# Fitting a Minibinder to an ArsR-Family Regulator from Halobacteria

The target is an ArsR family transcriptional regulator from Halobacteria.

Target sequence: MSETDTGAADAGPFAEQQRLFTLLSQDTRHLIIQELLGHPAHLMSLAELEYMTGKSQAAIKDQLETLIDAGLLARYTYDPSEGTRDLPSQFYGFTEQGVEVLHDYKYLRGLPVARALYENTRKTEKIERHESAPRPELPDGVADALEFDEPDLDAVDGGTNR

Starting binder sequence: EEEEEEDEEEAEEEEGMGDEPRRRALLRRLLRKLRRAIKRLRKKIKENPEERNELMLELKVVKLDLKFFIRKFPEIISQ

A model of the two together, with the target as the first chain:
């Protein structure tokens, strides 16, 4: 039997895509990804994620840890010494690996849906303050990847018609 | 086959609306596009057995997007 090149790295592109889908498809993890994709800064505080997903803070924290351990998300910190009271100091967003994975395996096709979900969710005054709060800059690789996939309502249909 | 031209006409019409009717029209158009994407992916899977595994995963992603769209905007479905 000839050895296939299936070493520890992967079992092929489809197997990796399936593994990533399993990681990203749990209800709360999927919602976290959707809200981050739809957010205008692509960085959200825990309070924003709790409100926009409708999930408990504990559930959000657990799933964020899973996504961070997988290398798809990271915690970004803004210096609170400059902040107004009640503004967040910690934000969650994609890593470069995270956006590359979503781009390569066609998860970014859902960007128009994610943006519509975010833009059409009513926000409280607290959440609006958090959305406007100062926050760190994403790494250039992350910001660039998310800008190149500008939302287009037809992208959801166009990607499937070949 | 002419569904994409119909959507473009609807998008142009909605530009002349106020905020709430325009939001509803956008959400309804998104819902239609999601349902069409599912239908087209099912057809592609049937016609392209060599790409079945990859297309099935794409279908699962679009179905998740639809699932959470319905949860967030149930009023669009019930009208």
């Amino acid at each position: 039997m000839s050895e296939t090149d299936t070493g520890a790295a992967d079992a092929g592109p489809f197997a990796e895509q399936q593994r990533l889908f399993t990681l990203l498809s749990q209800d709360t993890r999927h919602l976290i990804i959707q809200e981050l994709l739809g957010h205008p800064a692509h960085l959200m505080s825990l309070a924003e994620l709790e409100y926009m997903t409708g999930k408990s803070q504990a559930a959000i924290k657990d799933q964020l840890e899973t996504l961070i351990d997988a290398g798809l998300l990271a915690r970004y910190t803004y210096d609170p010494s400059e902040g107004t009271r009640d503004l967040p100091s910690q934000f969650y967003g994609f890593t470069e690996q995270g956006v590359e994975v979503l781009h390569d395996y066609k998860y970014l096709r859902g960007l128009p849906v994610a943006r519509a979900l975010y833009e059409n969710t009513r926000k409280t005054e607290k959440i609006e303050r958090h959305e406007s709060a100062p926050r760190p800059e994403l790494p250039d690789g992350v910001a660039d990847a998310l800008e190149f996939d500008e939302p287009d309502l037809d992208a959801v249909d166009g990607g499937t018609n070949r | 086959e002419e569904e994409e031209e119909e959507d473009e006409e609807e998008a142009e019409e909605e530009e002349g609306m106020g905020d709430e009717p325009r939001r509803r029209a956008l959400l309804r158009r998104l819902l239609r596009k999601l349902r069409r994407a599912i239908k087209r992916l099912r057809k592609k899977i049937k016609e392209n057995p060599e790409e079945r595994n990859e297309l099935m995963l794409e279908l699962k992603v679009v179905k998740l997007d639809l699932k959470f769209f319905i949860r967030k905007f149930p009023e669009i479905i019930s009208q």

All structures and binding outcomes here were computed, not measured, so experiments might tell a different story.

## Round 1: Leu26Phe, Lys60Gln, Leu64Phe

Leu26, on the binder's second helix, made no lasting contact with the target. On the third helix, Lys60 lay against the target's Phe21, and Leu64 touched its Phe21, Ser25 and His30.

Set against the starting design, the variant with all three replacements was predicted to be the superior binder, and it became the current lead. Phe26 now reached the target's Ala116, Asn120 and Leu153. Phe64 met Leu24, His30, Gln34 and Tyr107, while Gln60 stayed on Phe21. The larger aromatic side chains probably filled space that leucine had left open.

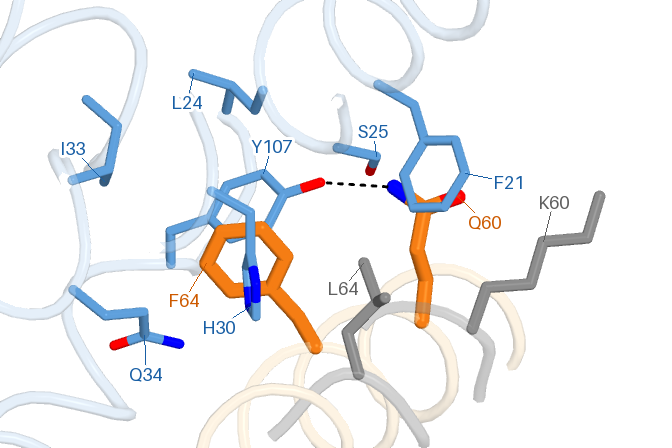
Binder replacements Leu64Phe and Lys60Gln (old side chains gray, new ones orange) beside target residues in blue, including Phe21, Leu24, His30 and Tyr107. The close-ups each come from a single predicted structure, whose polar contacts are dashed; the text counts only contacts that most of the models share.

## Round 2: Leu27Gln, Gln60Trp, Phe64Gln

In the current lead, the binder's Leu27 packed on the target's Asn120, Gln60 on Phe21, and Phe64 on Leu24, His30, Gln34 and Tyr107.

Together, these replacements were predicted to compromise affinity for the target, so the lead stood. Gln27 gained a hydrogen bond to Asn120, and Trp60 spread over Phe21, Ser25 and Tyr107. Gln64, however, kept only His30. A polar side chain was probably a poor substitute for an aromatic one at position 64.

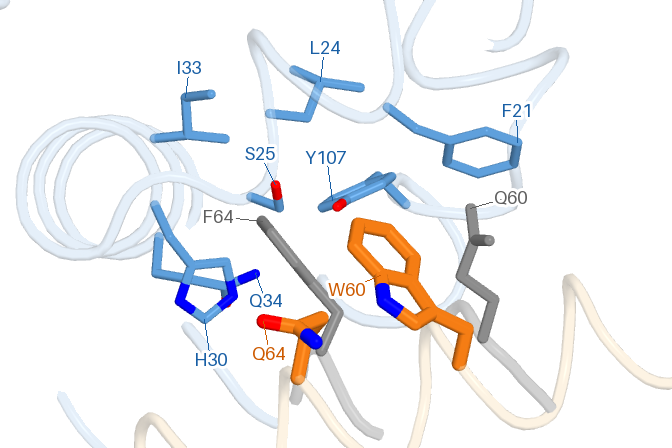
Binder replacements Phe64Gln and Gln60Trp, with target residues including Phe21, Ser25, His30 and Tyr107.

## Round 3: Phe26Tyr, Lys67Leu

The binder's Phe26 touched the target's Ala116, Asn120 and Leu153. Lys67, on the third helix, lay on His30 and hydrogen-bonded to the backbone of Ser25.

Given this pair, the binder was expected to bind the target no differently, and the lead was kept. Tyr26 held Ala116 and Leu153 but not Asn120; Leu67 held His30 but lost the hydrogen bond. Tyrosine likely served because it keeps most of phenylalanine's aromatic bulk.

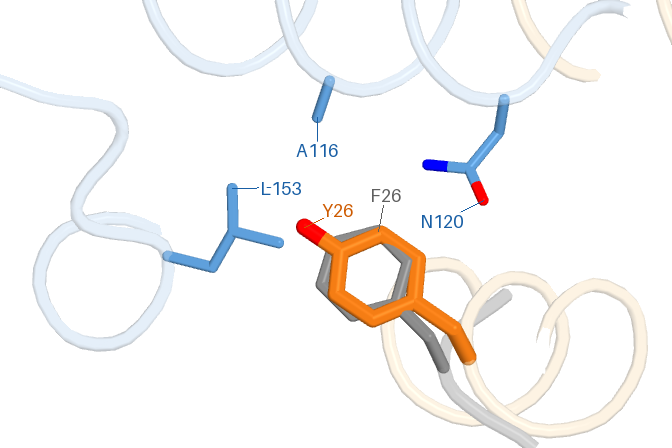
Binder replacement Phe26Tyr, with target residues Ala116, Asn120 and Leu153.

## Round 4: Arg36Met, Lys67Ser, Phe69Ser, Phe73Tyr

The binder's Arg36, on helix two, formed a salt bridge with the target's Asp157. Lys67 touched His30 and Ser25, and Phe69 packed on Leu117. Phe73, in the loop after helix three, covered Leu117 and Asn120.

Measured against the current lead, this variant was predicted to be far inferior, and none of its changes were kept. Met36, Ser67 and Tyr73 all lost their target contacts; only Ser69 still met Leu117. Uncharged methionine could not pair with Asp157, which may be part of the cost, but four changes came at once.

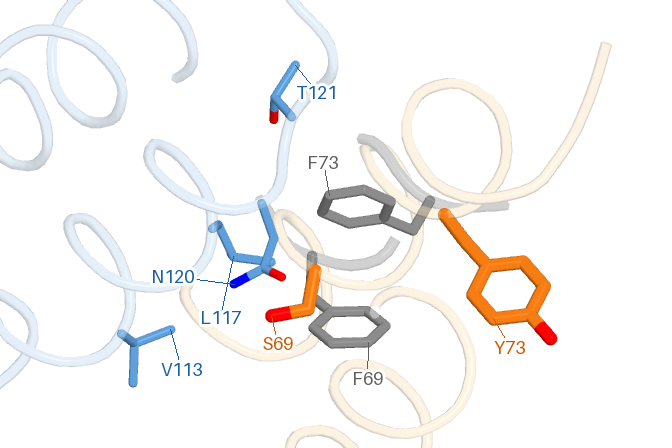
Binder replacements Phe73Tyr and Phe69Ser, with target residues Val113, Leu117, Asn120 and Thr121.

## Round 5: Phe26His, Glu58Asp

The binder's Phe26 still packed on the target's Ala116, Asn120 and Leu153. Glu58, on helix three, made a salt bridge with Arg109 and lay along Lys106.

The pair was predicted to weaken affinity for the target, and the lead remained. Asp58 formed salt bridges with both Lys106 and Arg109, so charge pairing there survived. His26 hydrogen-bonded to Asn120 and kept Leu153, but lost Ala116. Its smaller, more polar ring may suit this patch less well.

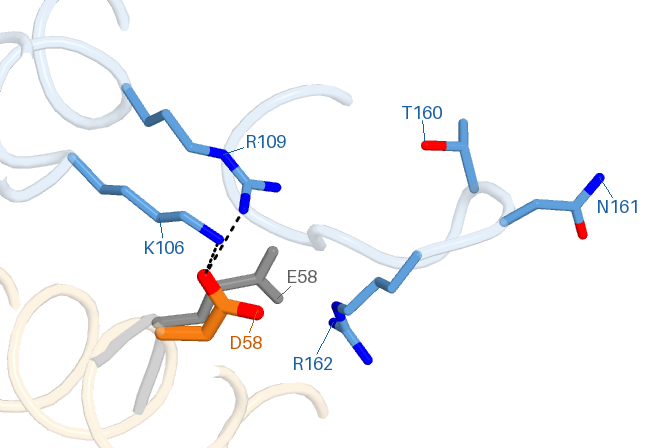
Binder replacement Glu58Asp, with target residues including Lys106, Arg109 and Thr160.

## Round 6: Gln60Phe, Arg71Asn, Phe73Tyr

The binder's Gln60 rested on the target's Phe21. Arg71, near the end of helix three, bridged to Asp27 and packed on Leu31, while Phe73 covered Leu117 and Asn120.

With these three replacements, the binder would likely bind the target worse, so the lead was unchanged. Phe60 kept Phe21, and Tyr73 even added hydrogen bonds, including one to Thr121. Asn71 kept Leu31 but, being uncharged, could not hold the salt bridge with Asp27, a plausible cost.

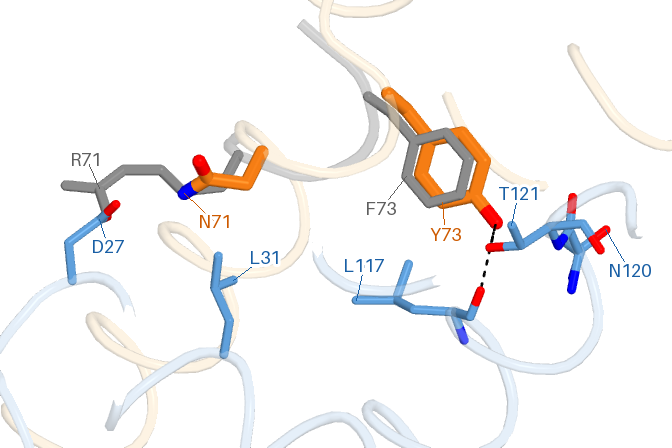
Binder replacements Phe73Tyr and Arg71Asn, with target residues Asp27, Leu31, Leu117, Asn120 and Thr121.

## Round 7: Glu20His, Leu41Lys, Phe68Tyr, Phe69Met

The binder's Glu20, on helix two, paired with the target's Arg122. Leu41 had no steady partner. On helix three, Phe68 lay across His30, Leu31, Gln34, Glu35 and Leu117, and Phe69 packed on Leu117.

Compared with the current lead, the variant was predicted to be much the weaker binder, and it was set aside. Tyr68 gained a hydrogen bond to Glu35, and Met69 kept Leu117. His20 had only marginal contact with Arg122, while Lys41 came close to Arg109, where two positive charges probably repelled each other.

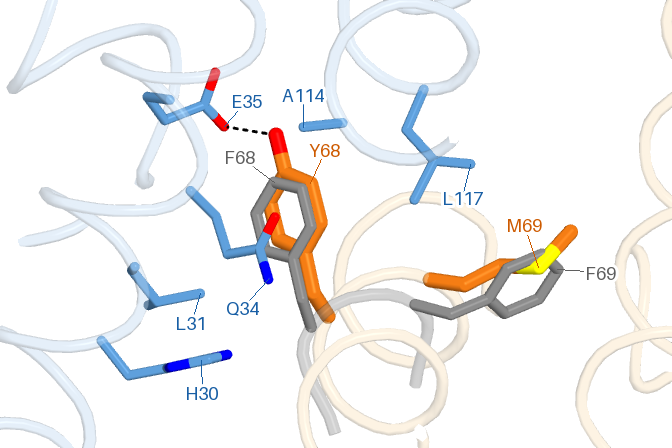
Binder replacements Phe68Tyr and Phe69Met, with target residues including His30, Leu31, Glu35 and Leu117.

## Round 8: Asp65Leu, Phe68His

The binder's Asp65, on helix three, hydrogen-bonded to the target's Gln34. Phe68 had the same broad set of neighbors as before.

This pair was predicted to boost affinity for the target, and both replacements joined the current lead. Leu65 packed on Gln34 and Val113. His68 gave up His30, kept its other neighbors and hydrogen-bonded to Glu35. Nonpolar leucine probably suits Val113 better than a charged aspartate, though the two changes were not separated.

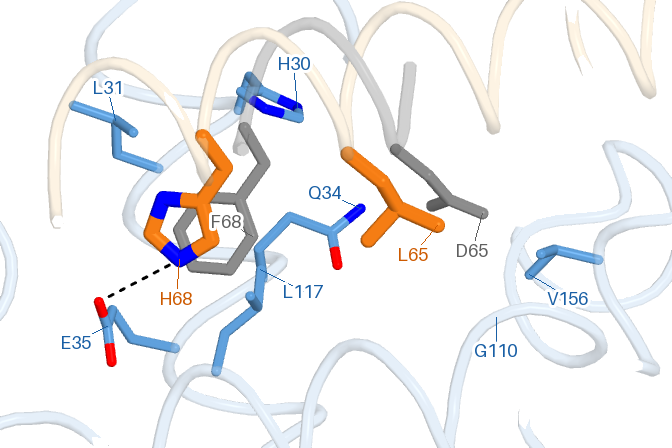
Binder replacements Phe68His and Asp65Leu, with target residues including Leu31, Gln34, Glu35 and Leu117.

## Round 9: Glu20Trp, Lys44Gln, Leu65Thr

The binder's Glu20 paired with the target's Arg122. Lys44, late in helix two, hydrogen-bonded to the backbone of Gly158, and Leu65 packed on Gln34 and Val113.

Given these changes, the binder was expected to bind the target far worse, so the lead held. Trp20 and Gln44 found no stable partners. Thr65 lost both packing contacts, though its backbone hydrogen-bonded to His30. Uncharged tryptophan could not replace the salt bridge to Arg122, which probably contributed.

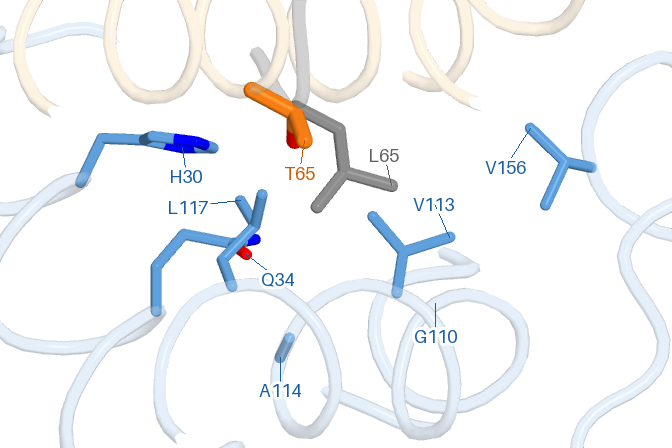
Binder replacement Leu65Thr, with target residues including His30, Gln34, Val113 and Leu117.

## Round 10: Lys39Arg, Leu57Glu, Arg71Tyr, Ile77Ala

The binder's Lys39, on helix two, and Ile77, on helix four, did not touch the target. Leu57 packed on the target's Tyr105 and Lys106. Arg71 lay on Leu31, close to the like-charged Lys55, and no longer bridged to Asp27.

Beside the current lead, the variant was predicted to be superior, and all four replacements were carried forward. Glu57 formed a salt bridge with Lys106, a likely benefit of opposite charges. Tyr71 kept Leu31 and hydrogen-bonded to the backbone of Thr53. Arg39 and Ala77 still made no contact.

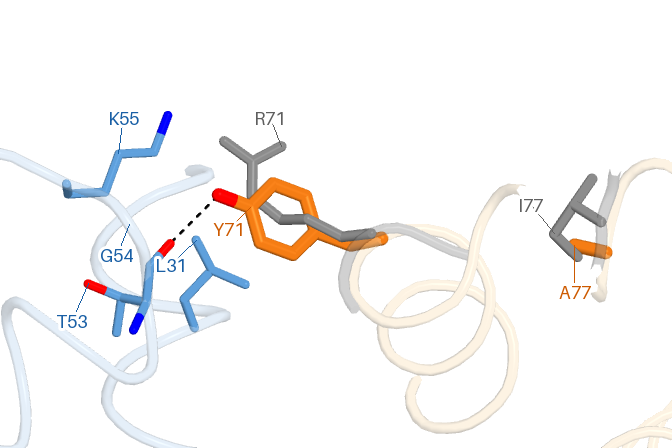
Binder replacements Arg71Tyr and Ile77Ala, with target residues Leu31, Thr53, Gly54 and Lys55.

## Round 11: Leu30Phe, Leu41His, Glu57Asp, Phe73Leu

The binder's Leu30, on helix two, packed on the target's Val113 and Leu153, and Leu41 on Gly158. Glu57 paired with Lys106, and Phe73 covered Leu117 and Asn120.

The combination was predicted to compromise affinity severely, and the lead stayed put. The model could not place this binder reliably on the target, so there are no new contacts to interpret and no way to single out a culprit.

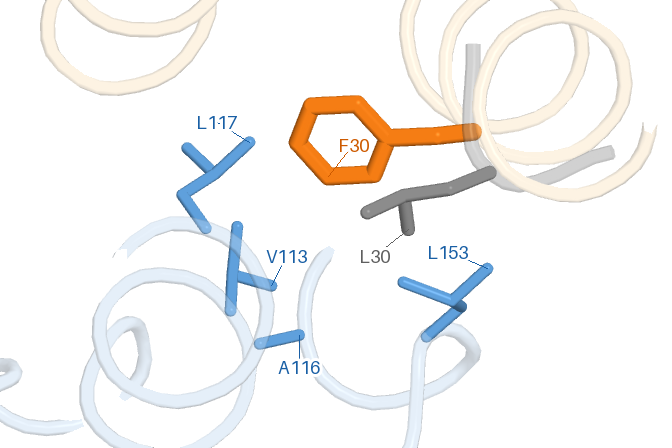
Binder replacement Leu30Phe, with target residues Val113, Ala116, Leu117 and Leu153.

## Round 12: Leu30Tyr, Glu54Tyr, Tyr71Thr

The binder's Leu30 again met the target's Val113 and Leu153. Glu54, at the start of the third helix's contact face, lay on Lys106, and Tyr71 touched Leu31 and the backbone of Thr53.

With these replacements, the binder would likely bind the target far worse, and the lead was retained. Again no dependable placement emerged, leaving the cause unresolved.

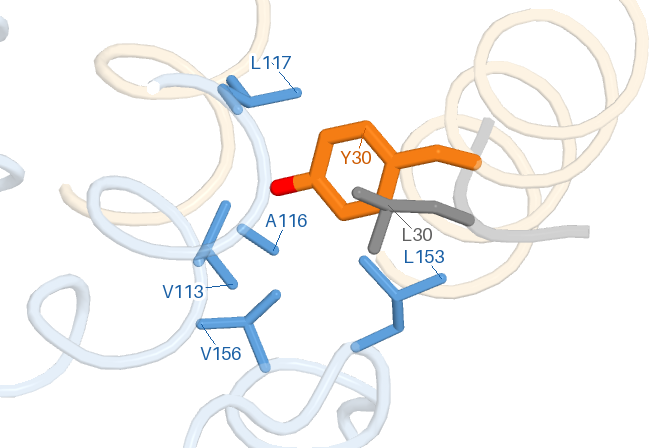
Binder replacement Leu30Tyr, with target residues including Val113, Leu117, Leu153 and Val156.

## Round 13: Glu20Asp, Leu30Pro, Phe64Leu, Lys72Ala

The binder's Glu20 paired with the target's Arg122, and Leu30 packed on Val113 and Leu153. Phe64 touched Leu24, His30, Gln34, Leu37 and Tyr107. Lys72, late in helix three, bridged to Glu35 and hydrogen-bonded to Thr121 and the backbone of Met52.

Against the current lead, the variant was predicted to be far inferior, and it was dropped. Its position on the target could not be modelled with confidence. Proline tends to disrupt helices, so Pro30 may have contributed, but the other changes cannot be excluded.

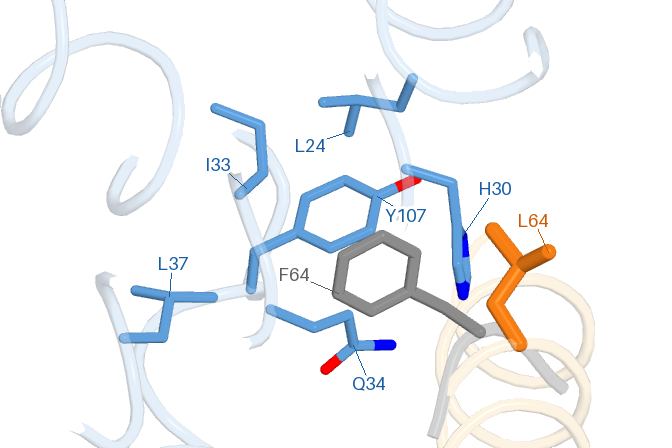
Binder replacement Phe64Leu, with the variant laid onto the earlier design's pose, near target residues including Leu24, His30, Gln34 and Tyr107.

## Round 14: Arg23Met, Phe26Val, Leu41Met

The binder's Arg23, on helix two, packed on the target's Asn120 and hydrogen-bonded to its backbone. Phe26 met Ala116, Asn120 and Leu153, and Leu41 met Gly158.

These replacements were predicted to cut affinity for the target sharply, so the lead was unaltered. Met23 kept its packing on Asn120 but not the hydrogen bond. Val26 and Met41 lost their contacts. Valine is probably too small to do the work of phenylalanine at position 26.

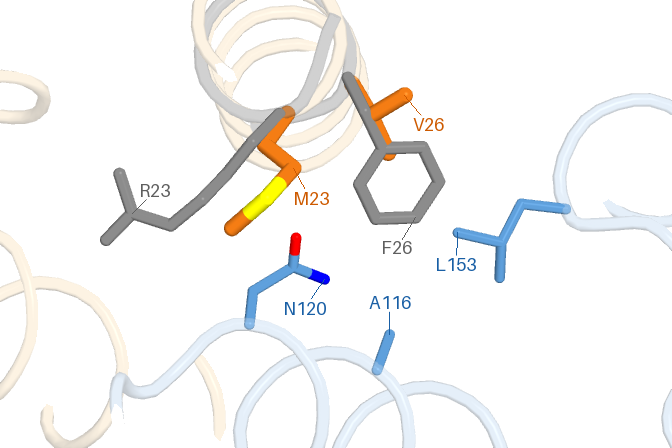
Binder replacements Arg23Met and Phe26Val, with target residues Ala116, Asn120 and Leu153.

## Round 15: Ala37Ser, Leu41Ile, Tyr71Lys, Lys72Met

The binder's Ala37, on helix two, packed on the target's Asp157, and Leu41 on Gly158. Tyr71 and Lys72 held the contacts already described.

Given this set, the binder was expected to bind the target worse, and the lead was not replaced. Ser37 hydrogen-bonded to the backbone of Val156 and Gly158, and Ile41 kept Gly158. Lys71 kept Leu31 but lost Thr53. Met72 still touched Thr121, but without a charge it could not bridge to Glu35, a probable loss.

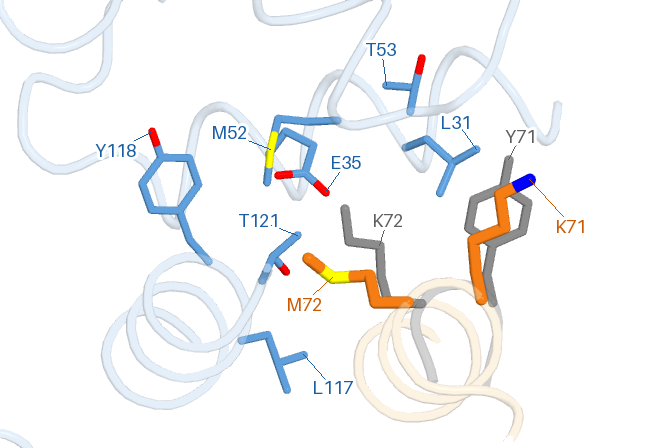
Binder replacements Lys72Met and Tyr71Lys, with target residues including Leu31, Glu35, Thr53 and Thr121.

## The Final Design

The best design overall was the one from round 10, predicted to bind far better than the starting binder.

Final binder sequence: EEEEEEDEEEAEEEEGMGDEPRRRAFLRRLLRKLRRAIRRLRKKIKENPEERNELMEELQVVKFLLKHFIYKFPEIASQ

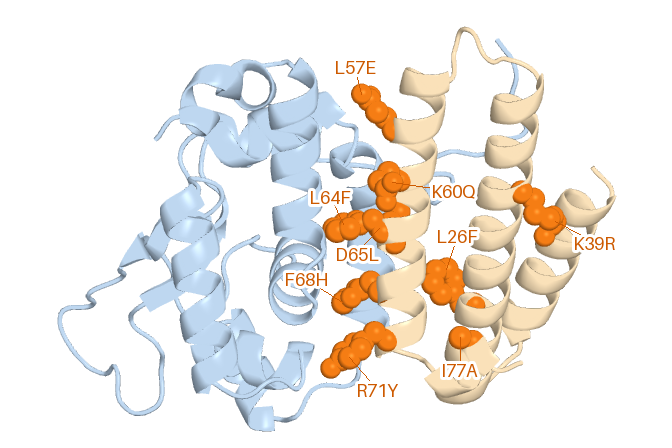
The whole final complex, with the target in pale blue, the binder in pale orange and the side chains that differ from the start shown as orange spheres.

## What This Target Wants from a Binder

The predictions favor a binder whose second and third helices carry the interface. Because every round combined replacements, these lessons are leanings, not isolated effects.

At position 26, they favor a large aromatic side chain against the target's Ala116, Asn120 and Leu153: phenylalanine did well and tyrosine matched it, while histidine and valine appeared in weaker variants. Phenylalanine is also favored at 64, near Leu24, His30 and Tyr107, and at 73, over Leu117 and Asn120. Leucine looks best at 30 and 65, facing Val113.

Charge should complement the target. Acidic residues suit position 20, opposite Arg122, and positions 57 and 58, near Lys106 and Arg109. Lysine suits position 72, facing Glu35. Histidine at 68 and tyrosine at 71 add hydrogen bonds while still packing on Leu31.

The predictions advise against a positive charge at 41, near Arg109, polar side chains at 64 or 65, and replacing Leu30. They also caution against counting hydrogen bonds alone: several variants gained them and were still predicted to bind worse.